# Side-chain swaps in an antibody Fv against an ArsR/SmtB regulator

An aspartate at the end of a helix, right beside a lysine, sits in the middle of this site, with an acidic patch on one flank and basic residues on the other. The target is a metalloregulator ArsR/SmtB family transcription factor from a Patescibacteria bacterium.

Target: MNRGRILELQCKALGNAKRLNILIHLKDGSMESVSEIAQIISLRIKPTSKHLQKLEAAYLLERRKRGLHVYYHLPLKRPAVLKAVLKTLN

Starting Fv: VH: QVQLQESGPGLVKPSETLSLTCTVSGGSISDSSKTWIRQPPGKGLEWIGYIRSSGRTNYNPSLKSRVTISVDTSKSQFSLKLSSVTAADTAVYYCATFGADLDEDDGVKEVWGHGTTVTVSS VL: DIQMTQSPSSVSASVGDRVTITCRASQGIDKDLAWYQQKPGKAPKLLIYAASYLESGVPSRFSGSGSGTDFTLTISSLQPEDFATYYCQQYWSEPRTFGQGTKVEIK

The predicted pose of the binder on its target:
Amino acid sequence: MNRGRILELQCKALGNAKRLNILIHLKDGSMESVSEIAQIISLRIKPTSKHLQKLEAAYLLERRKRGLHVYYHLPLKRPAVLKAVLKTLN
Amino acid sequence: QVQLQESGPGLVKPSETLSLTCTVSGGSISDSSKTWIRQPPGKGLEWIGYIRSSGRTNYNPSLKSRVTISVDTSKSQFSLKLSSVTAADTAVYYCATFGADLDEDDGVKEVWGHGTTVTVSS
Amino acid sequence: DIQMTQSPSSVSASVGDRVTITCRASQGIDKDLAWYQQKPGKAPKLLIYAASYLESGVPSRFSGSGSGTDFTLTISSLQPEDFATYYCQQYWSEPRTFGQGTKVEIK
């Protein structure tokens, strides 16, 4: 996927209030499970998982397995558009 | 730039509650995980626990149920309470925060306080 | 709890020497390992996170490697300001635990 298409995907993924709220919460360096994030954004598990998949597919979140559980966190190497949005959302 | 300062009594009597406050300046307290660490004289570091931006806490089981970490966002402070102290709780206590580094570098940003010595003595 | 065992407990070295410190976890921690430097009377300073990523402002003579259970901190050419105690810390699971420390001293 070329850089123009990646940026388009990232901008589309960032254009949602629930997904922005997920990203704001993860600024503290936490890894959070799908159920923990669902509680934070007040959605059920399935719609929350869909939001997380969109963010991951846009390289705005990373997924990790820890034992039997799946967690999400901000990338250590972050796209510039993500940093700009998080600074703006302060 | 974020700065942390520990405060609290340097001397605590056995069986009483040790109470420390960490004041955060130069940044948002809500953007970080808030951690307490201690170091007994001449010994290594021991993680006490932390509180996440969600309010979720995780404590070292070795301290059992004696630990409480809480946040006062309006004062930009977080605190440690350690109940039923003994001489074994004599240490330098550090507060620390960490989170995503959004400024100049990718990765993480970690900031420590200067440490405060707490002595448990009768 | 995941035990972190550092080796050696101390090393006596000269300026310019290559110093290697190892850290072993009692179970797999992936790459969730940090290295800290602590000088007397001061708070620990983060050097390396995620096993191999240098914290901003840390000199390039410091490097980290490893994954799973075995990790290494290397100082390629020891400088006078590097005489300190070094700690590894795992953050794979709670409680987060530190190694016992390695003191690097002047020979």

Numbering is sequential along each chain. All structures and binding outcomes here are computed by a model, not measured. Each variant is compared with the template, the best design so far.

## Heavy-chain p.Leu102Glu

This CDR-H3 swap is strongly disfavored by the calculation. Leu102 packs against target Leu86 and Lys87, while the glutamate variant cannot be placed reliably. The spot probably needs a hydrophobic group, despite the nearby lysine.

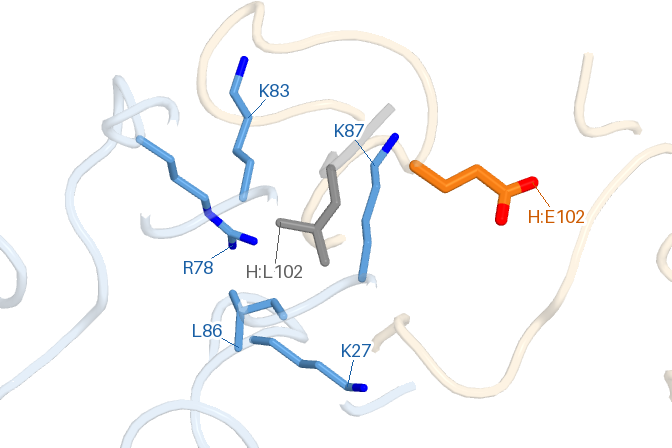
Heavy-chain p.Leu102Glu near target Leu86 and Lys87, with the old side chain gray, the new one orange and target residues blue. Dashes in these pictures mark polar contacts in a single prediction; only those that persist from model to model count as bonds in the text.

## Heavy-chain p.Ser54Tyr + p.Asp103Leu

Predicted binding is sharply reduced. Ser54 only grazes target His25 and Glu32, and Asp103 grazes target Lys87. The variant's position is uncertain, and neither swap can be singled out.

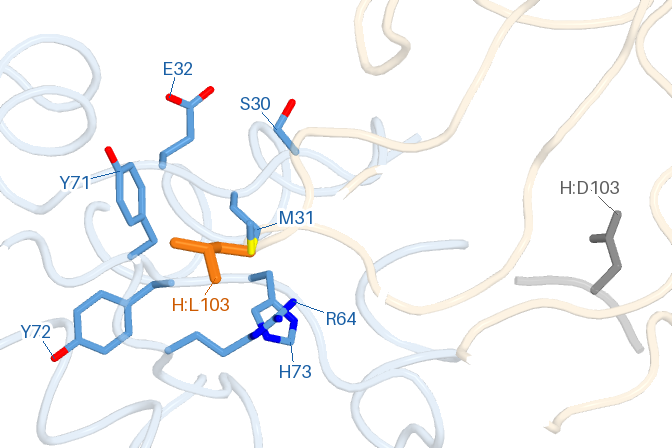
Heavy-chain p.Asp103Leu, overlaid on the earlier pose, with target Glu32, Arg64 and His73.

## Heavy-chain p.Arg52Asn

Asparagine here is predicted to be very damaging. Arg52 forms a salt bridge with target Glu32, which a short, neutral amide cannot reproduce. That loss may be why no dependable pose emerges.

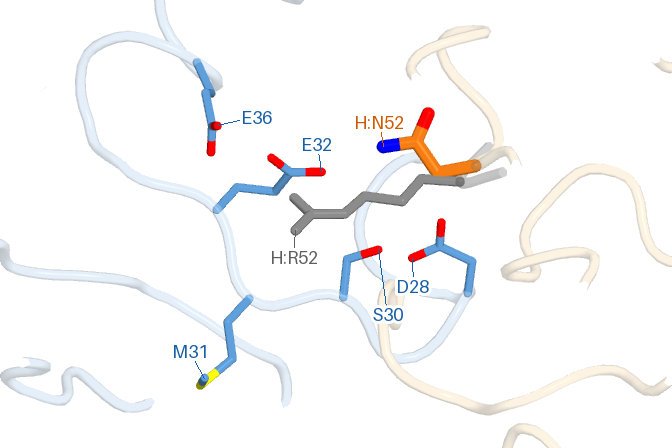
Heavy-chain p.Arg52Asn, overlaid on the earlier pose, near target Glu32 and Glu36.

## Heavy-chain p.Asp31Phe

This CDR-H1 swap is expected to enhance affinity, and it joins the template. Asp31 pairs with target Lys27; Phe31 instead rests on target Ile24 and His25 and hydrogen-bonds to Lys27 through its backbone. CDR-H3 contacts also shift, with heavy-chain Phe98 now against target Asp28. Covering the helix surface seems worth more than the salt bridge.

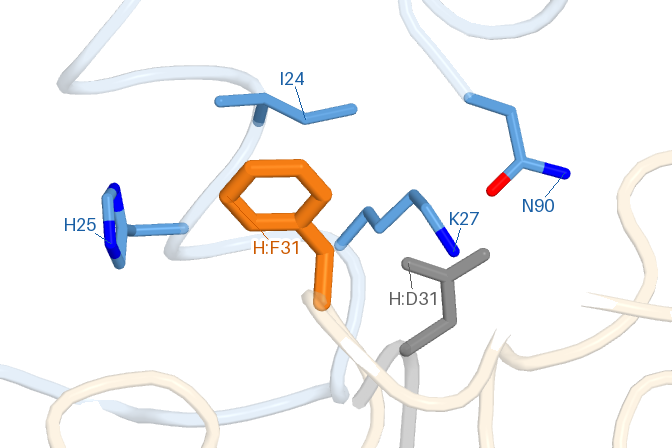
Heavy-chain p.Asp31Phe with target Ile24, His25 and Lys27.

## Light-chain p.Glu94Tyr

The change is computed to be highly unfavorable, and the complex is no longer modelled with confidence. Glu94 has no persistent target contact, so the contacts offer no explanation.

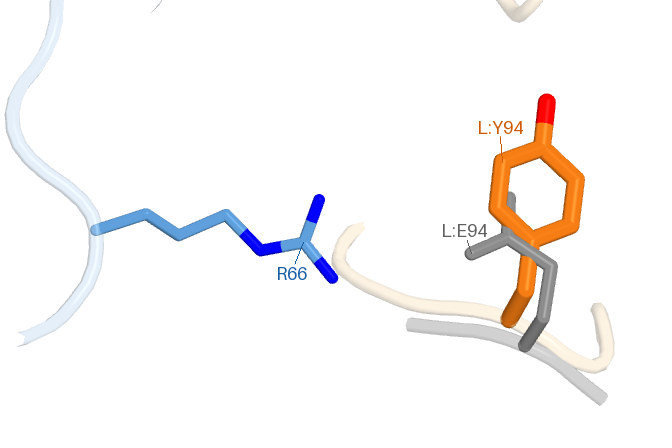
Light-chain p.Glu94Tyr, overlaid on the earlier pose, near target Arg66.

## Heavy-chain p.Ser53Asp + light-chain p.Lys31His

Together these are expected to reduce affinity greatly. Ser53 hydrogen-bonds to target Asp28 and the backbone of target His25, while Lys31 just brushes target Arg64. Ser53 has more to lose, but with no trustworthy pose, this pair cannot settle the cause.

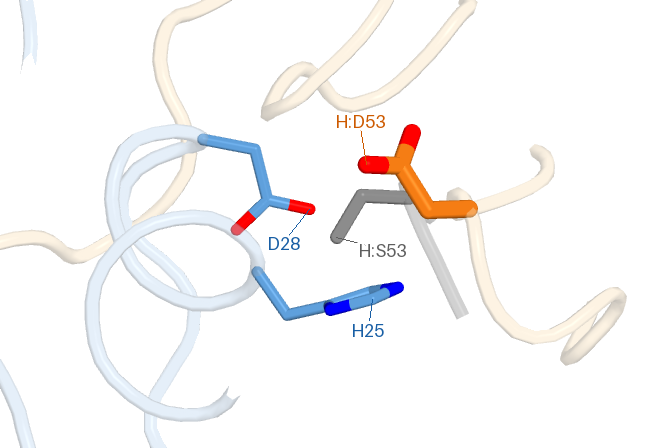
Heavy-chain p.Ser53Asp, overlaid on the earlier pose, with target His25 and Asp28.

## Heavy-chain p.Ser53Asp

Alone, the aspartate is also heavily disfavored by the calculation. The pose is again uncertain, so this swap suffices to account for the previous result. It plausibly removes a hydrogen-bond donor and sets a negative charge against target Asp28.

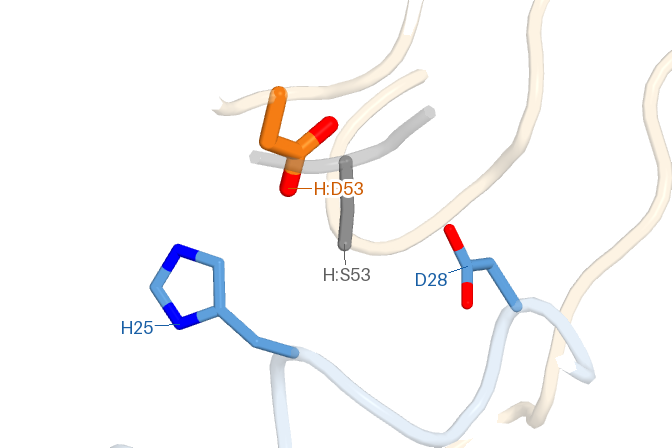
Heavy-chain p.Ser53Asp alone, overlaid on the earlier pose, beside target His25 and Asp28.

## Heavy-chain p.Ser53Leu

With leucine, predicted binding is much reduced, and no clear pose is found. Charge is therefore unlikely to be the whole problem. Leucine adds bulk and lacks the hydroxyl that serine offers target His25 and Asp28.

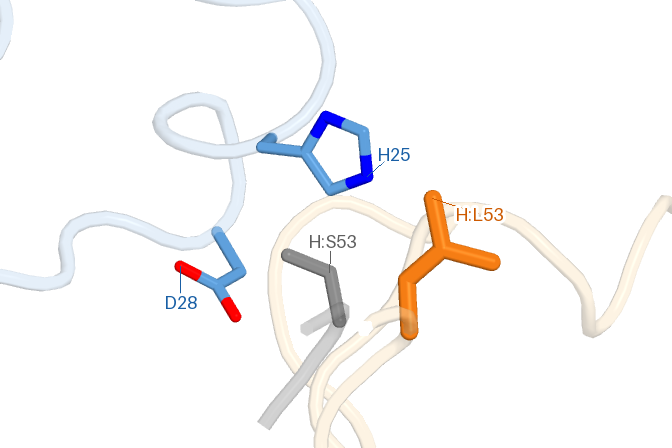
Heavy-chain p.Ser53Leu with target His25 and Asp28.

## Heavy-chain p.Ser33His + p.Asp103Gln

This pair is predicted to be severely damaging. In the template, Ser33 lightly touches target Asp28, and Asp103 forms a salt bridge with target Lys87. Crowding or lost charge pairing could be responsible, but the variant's placement is too doubtful to say.

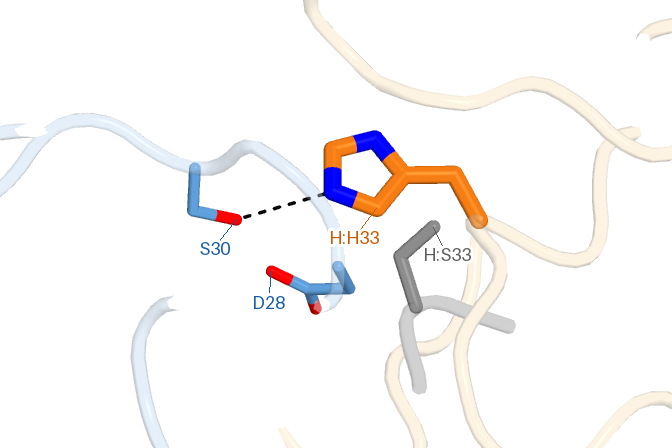
Heavy-chain p.Ser33His near target Asp28 and Ser30.

## Heavy-chain p.Ser33Gly + p.Ser54Arg

The combination is computed to be very unfavorable. Gly33 skims target Asp28 as serine does. Arg54 keeps serine's contact with target Ile40 and reaches target His25, while heavy-chain Ser53 loses its hydrogen bond to His25 and its packing. The two swaps' effects cannot be separated.

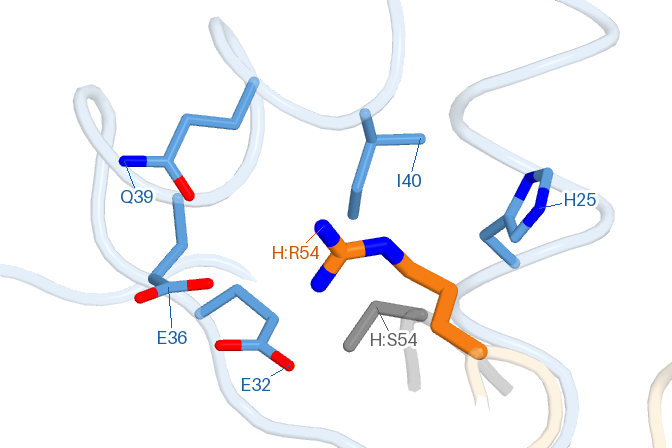
Heavy-chain p.Ser54Arg with target His25, Glu36 and Ile40.

## Heavy-chain p.Arg52Tyr + light-chain p.Glu94Phe

These two aromatics are strongly disfavored by the calculation, and the pose becomes unreliable. Tyrosine cannot replace Arg52's salt bridge to target Glu32, and Glu94 has no stable contact to lose. Single swaps at both positions already lower predicted binding, so either could contribute.

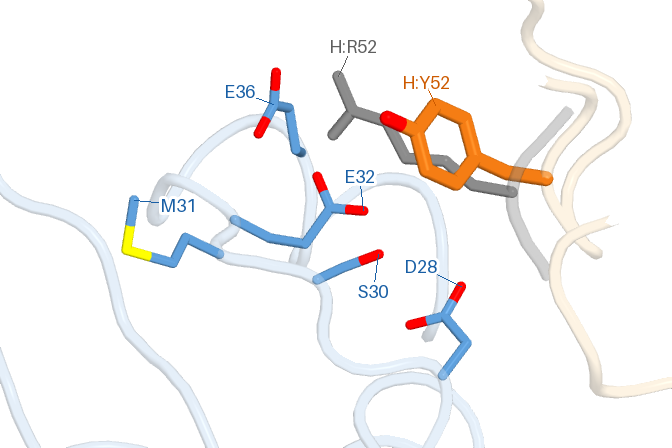
Heavy-chain p.Arg52Tyr, overlaid on the earlier pose, near target Glu32 and Glu36.

## Heavy-chain p.Ser54Leu + p.Glu104Leu

Predicted binding is essentially unchanged, and the template stays. Leu54 adds target His25 to the existing Ile40 contact, and Leu104 adds target Lys83 to Lys87. Heavy-chain Ser53 again loses its hold on His25, so gains and losses may cancel. That loss alone evidently cannot explain the Arg54 variant's result.

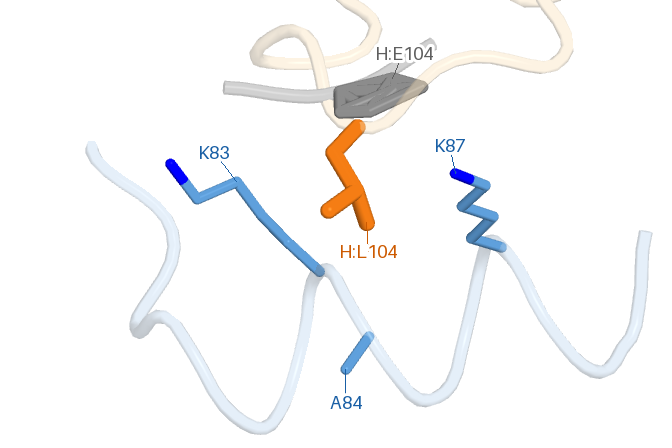
Heavy-chain p.Glu104Leu with target Lys83 and Lys87.

## Heavy-chain p.Ser30Lys + p.Ser32Thr

These CDR-H1 swaps are predicted to be advantageous, and both are carried forward. Position 30 makes no lasting contact with either side chain, and position 32 only grazes target Asp28 before and after. The contacts do not explain the gain.

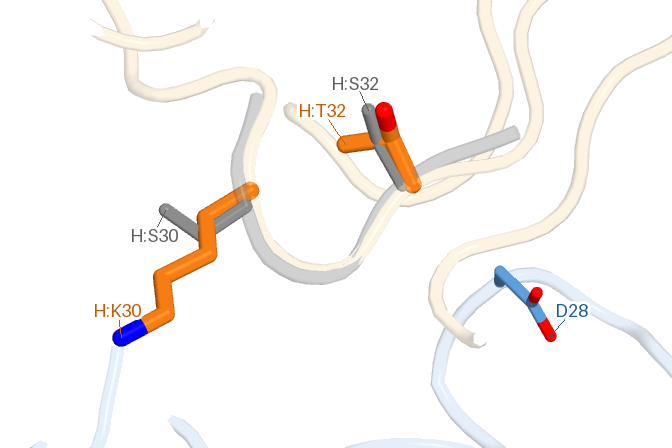
Heavy-chain p.Ser30Lys + p.Ser32Thr with target Asp28.

## Heavy-chain p.Ser53Arg + light-chain p.Trp92Gln

A large reduction in affinity is expected. The swaps remove Ser53's hydroxyl and the Trp92 ring that lies against target Arg64 and Arg66. Arginine may be too large here, even though its charge complements target Asp28, but the pose is uncertain and either swap could be responsible.

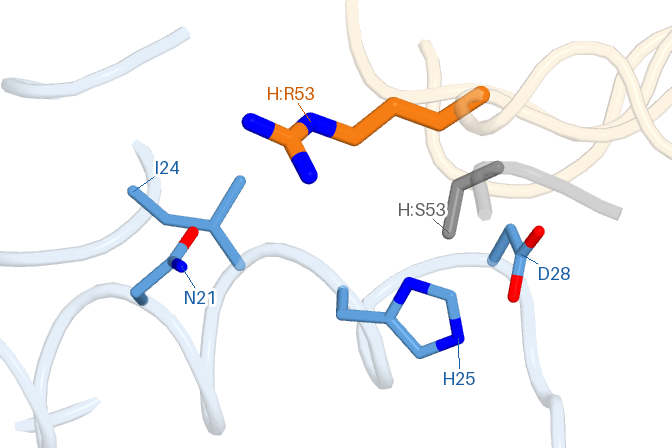
Heavy-chain p.Ser53Arg with target Ile24, His25 and Asp28.

## Heavy-chain p.Ser53Ala + p.Ala100Pro

The calculation disfavors this pair by a wide margin. Ala53 keeps serine's packing and its backbone bond to target Asp28, but loses the other hydrogen bonds to target His25 and Asp28. Where Ala100 skims target Lys27, Pro100 presses on Lys27, Asp28 and Arg78. The missing hydroxyl fits the earlier pattern, though proline may also constrain the loop.

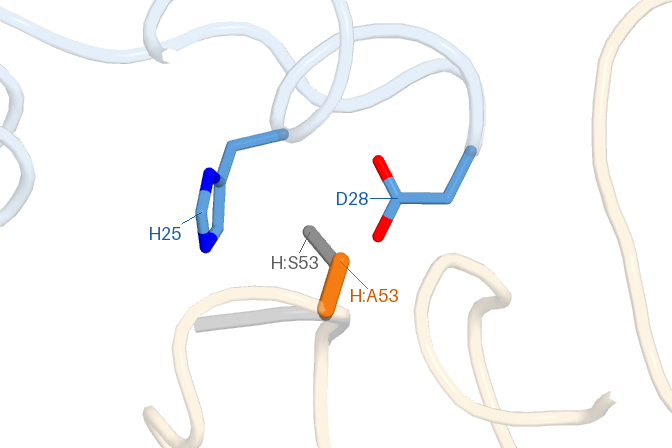
Heavy-chain p.Ser53Ala with target His25 and Asp28.

## Heavy-chain p.Ala100Leu + light-chain p.Lys31Tyr

Predicted binding is improved, and this becomes the template. Both original residues make only glancing contact. Leu100 nestles against target Lys27, Gly29, Leu74 and Arg78, with a backbone-to-backbone hydrogen bond to Lys27. Tyr31 covers target Arg64 and Leu76 and removes a positive charge beside that arginine. Both plausibly help, but neither is tested alone.

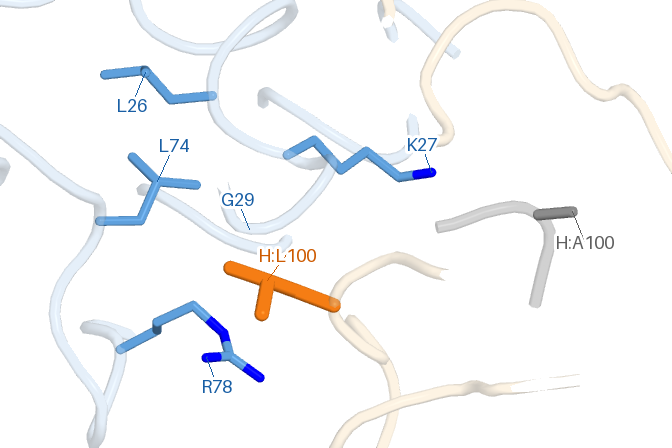
Heavy-chain p.Ala100Leu, with the old binder overlaid on the new pose, among target Lys27, Gly29, Leu74 and Arg78.

## Heavy-chain p.Leu100Phe

Phenylalanine is predicted to be tolerated, with no real gain, so leucine stays. The ring meets the same target residues and keeps the backbone bond to target Lys27, suggesting that either hydrophobic shape fits.

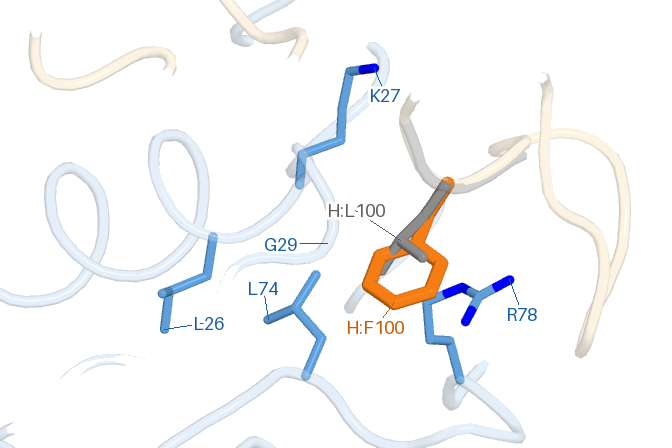
Heavy-chain p.Leu100Phe among target Lys27, Gly29, Leu74 and Arg78.

## Heavy-chain p.Phe31Asp + p.Leu100Phe

This combination is computed to be unfavorable. Asp31 regains the salt bridge to target Lys27 but gives up the packing on target Ile24 and His25, and heavy-chain Phe98 loses contact with target Asp28. Phe100 keeps leucine's contacts and is neutral alone, which points to the loss of Phe31.

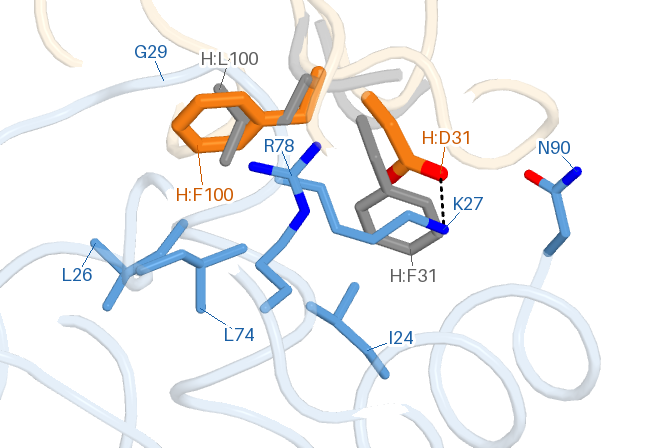
Heavy-chain p.Phe31Asp + p.Leu100Phe with target Ile24, Lys27, Leu74 and Arg78.

## The resulting design and what the target wants

The best design carries heavy-chain p.Ser30Lys + p.Asp31Phe + p.Ser32Thr + p.Ala100Leu and light-chain p.Lys31Tyr. Its predicted binding is greatly improved over the start, and its interface is modelled with confidence.

Final Fv: VH: QVQLQESGPGLVKPSETLSLTCTVSGGSIKFTSKTWIRQPPGKGLEWIGYIRSSGRTNYNPSLKSRVTISVDTSKSQFSLKLSSVTAADTAVYYCATFGLDLDEDDGVKEVWGHGTTVTVSS VL: DIQMTQSPSSVSASVGDRVTITCRASQGIDYDLAWYQQKPGKAPKLLIYAASYLESGVPSRFSGSGSGTDFTLTISSLQPEDFATYYCQQYWSEPRTFGQGTKVEIK

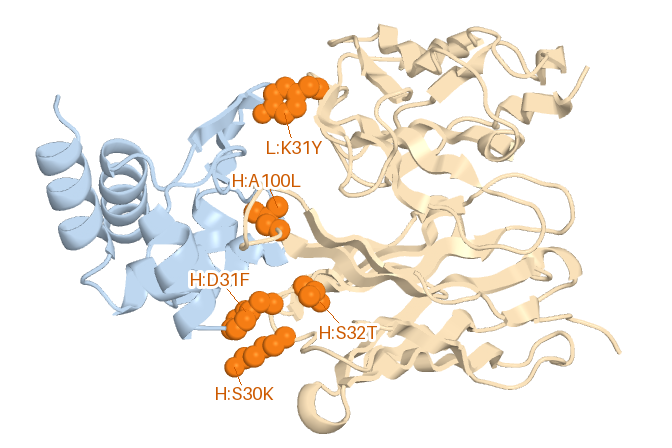
The whole final complex, with the target pale blue, the binder pale orange and side chains that differ from the start as orange spheres.

At the center, the predictions favor a small hydroxyl side chain, heavy-chain Ser53, against target His25 and Asp28. Around it they favor hydrophobic cover: heavy-chain Phe31 on target Ile24 and His25, leucine or phenylalanine at heavy-chain 100 by target Leu74, and heavy-chain Leu102 on target Leu86. Light-chain Tyr31 and Trp92 lie against target Arg64, though their individual contributions are untested.

On the flanks, the favored design matches charges. Heavy-chain Arg52 and Arg56 meet the acidic patch of target Glu32 and Glu36. Heavy-chain Asp103 and Asp106 meet target Lys87 and Lys83, and light-chain Asp30 and Asp32 meet target Arg64. Of these, only Arg52 is tested alone.

The predictions argue against replacing heavy-chain Ser53 or Arg52, putting an acid at heavy-chain 31 or 102, or placing an aromatic at light-chain 94.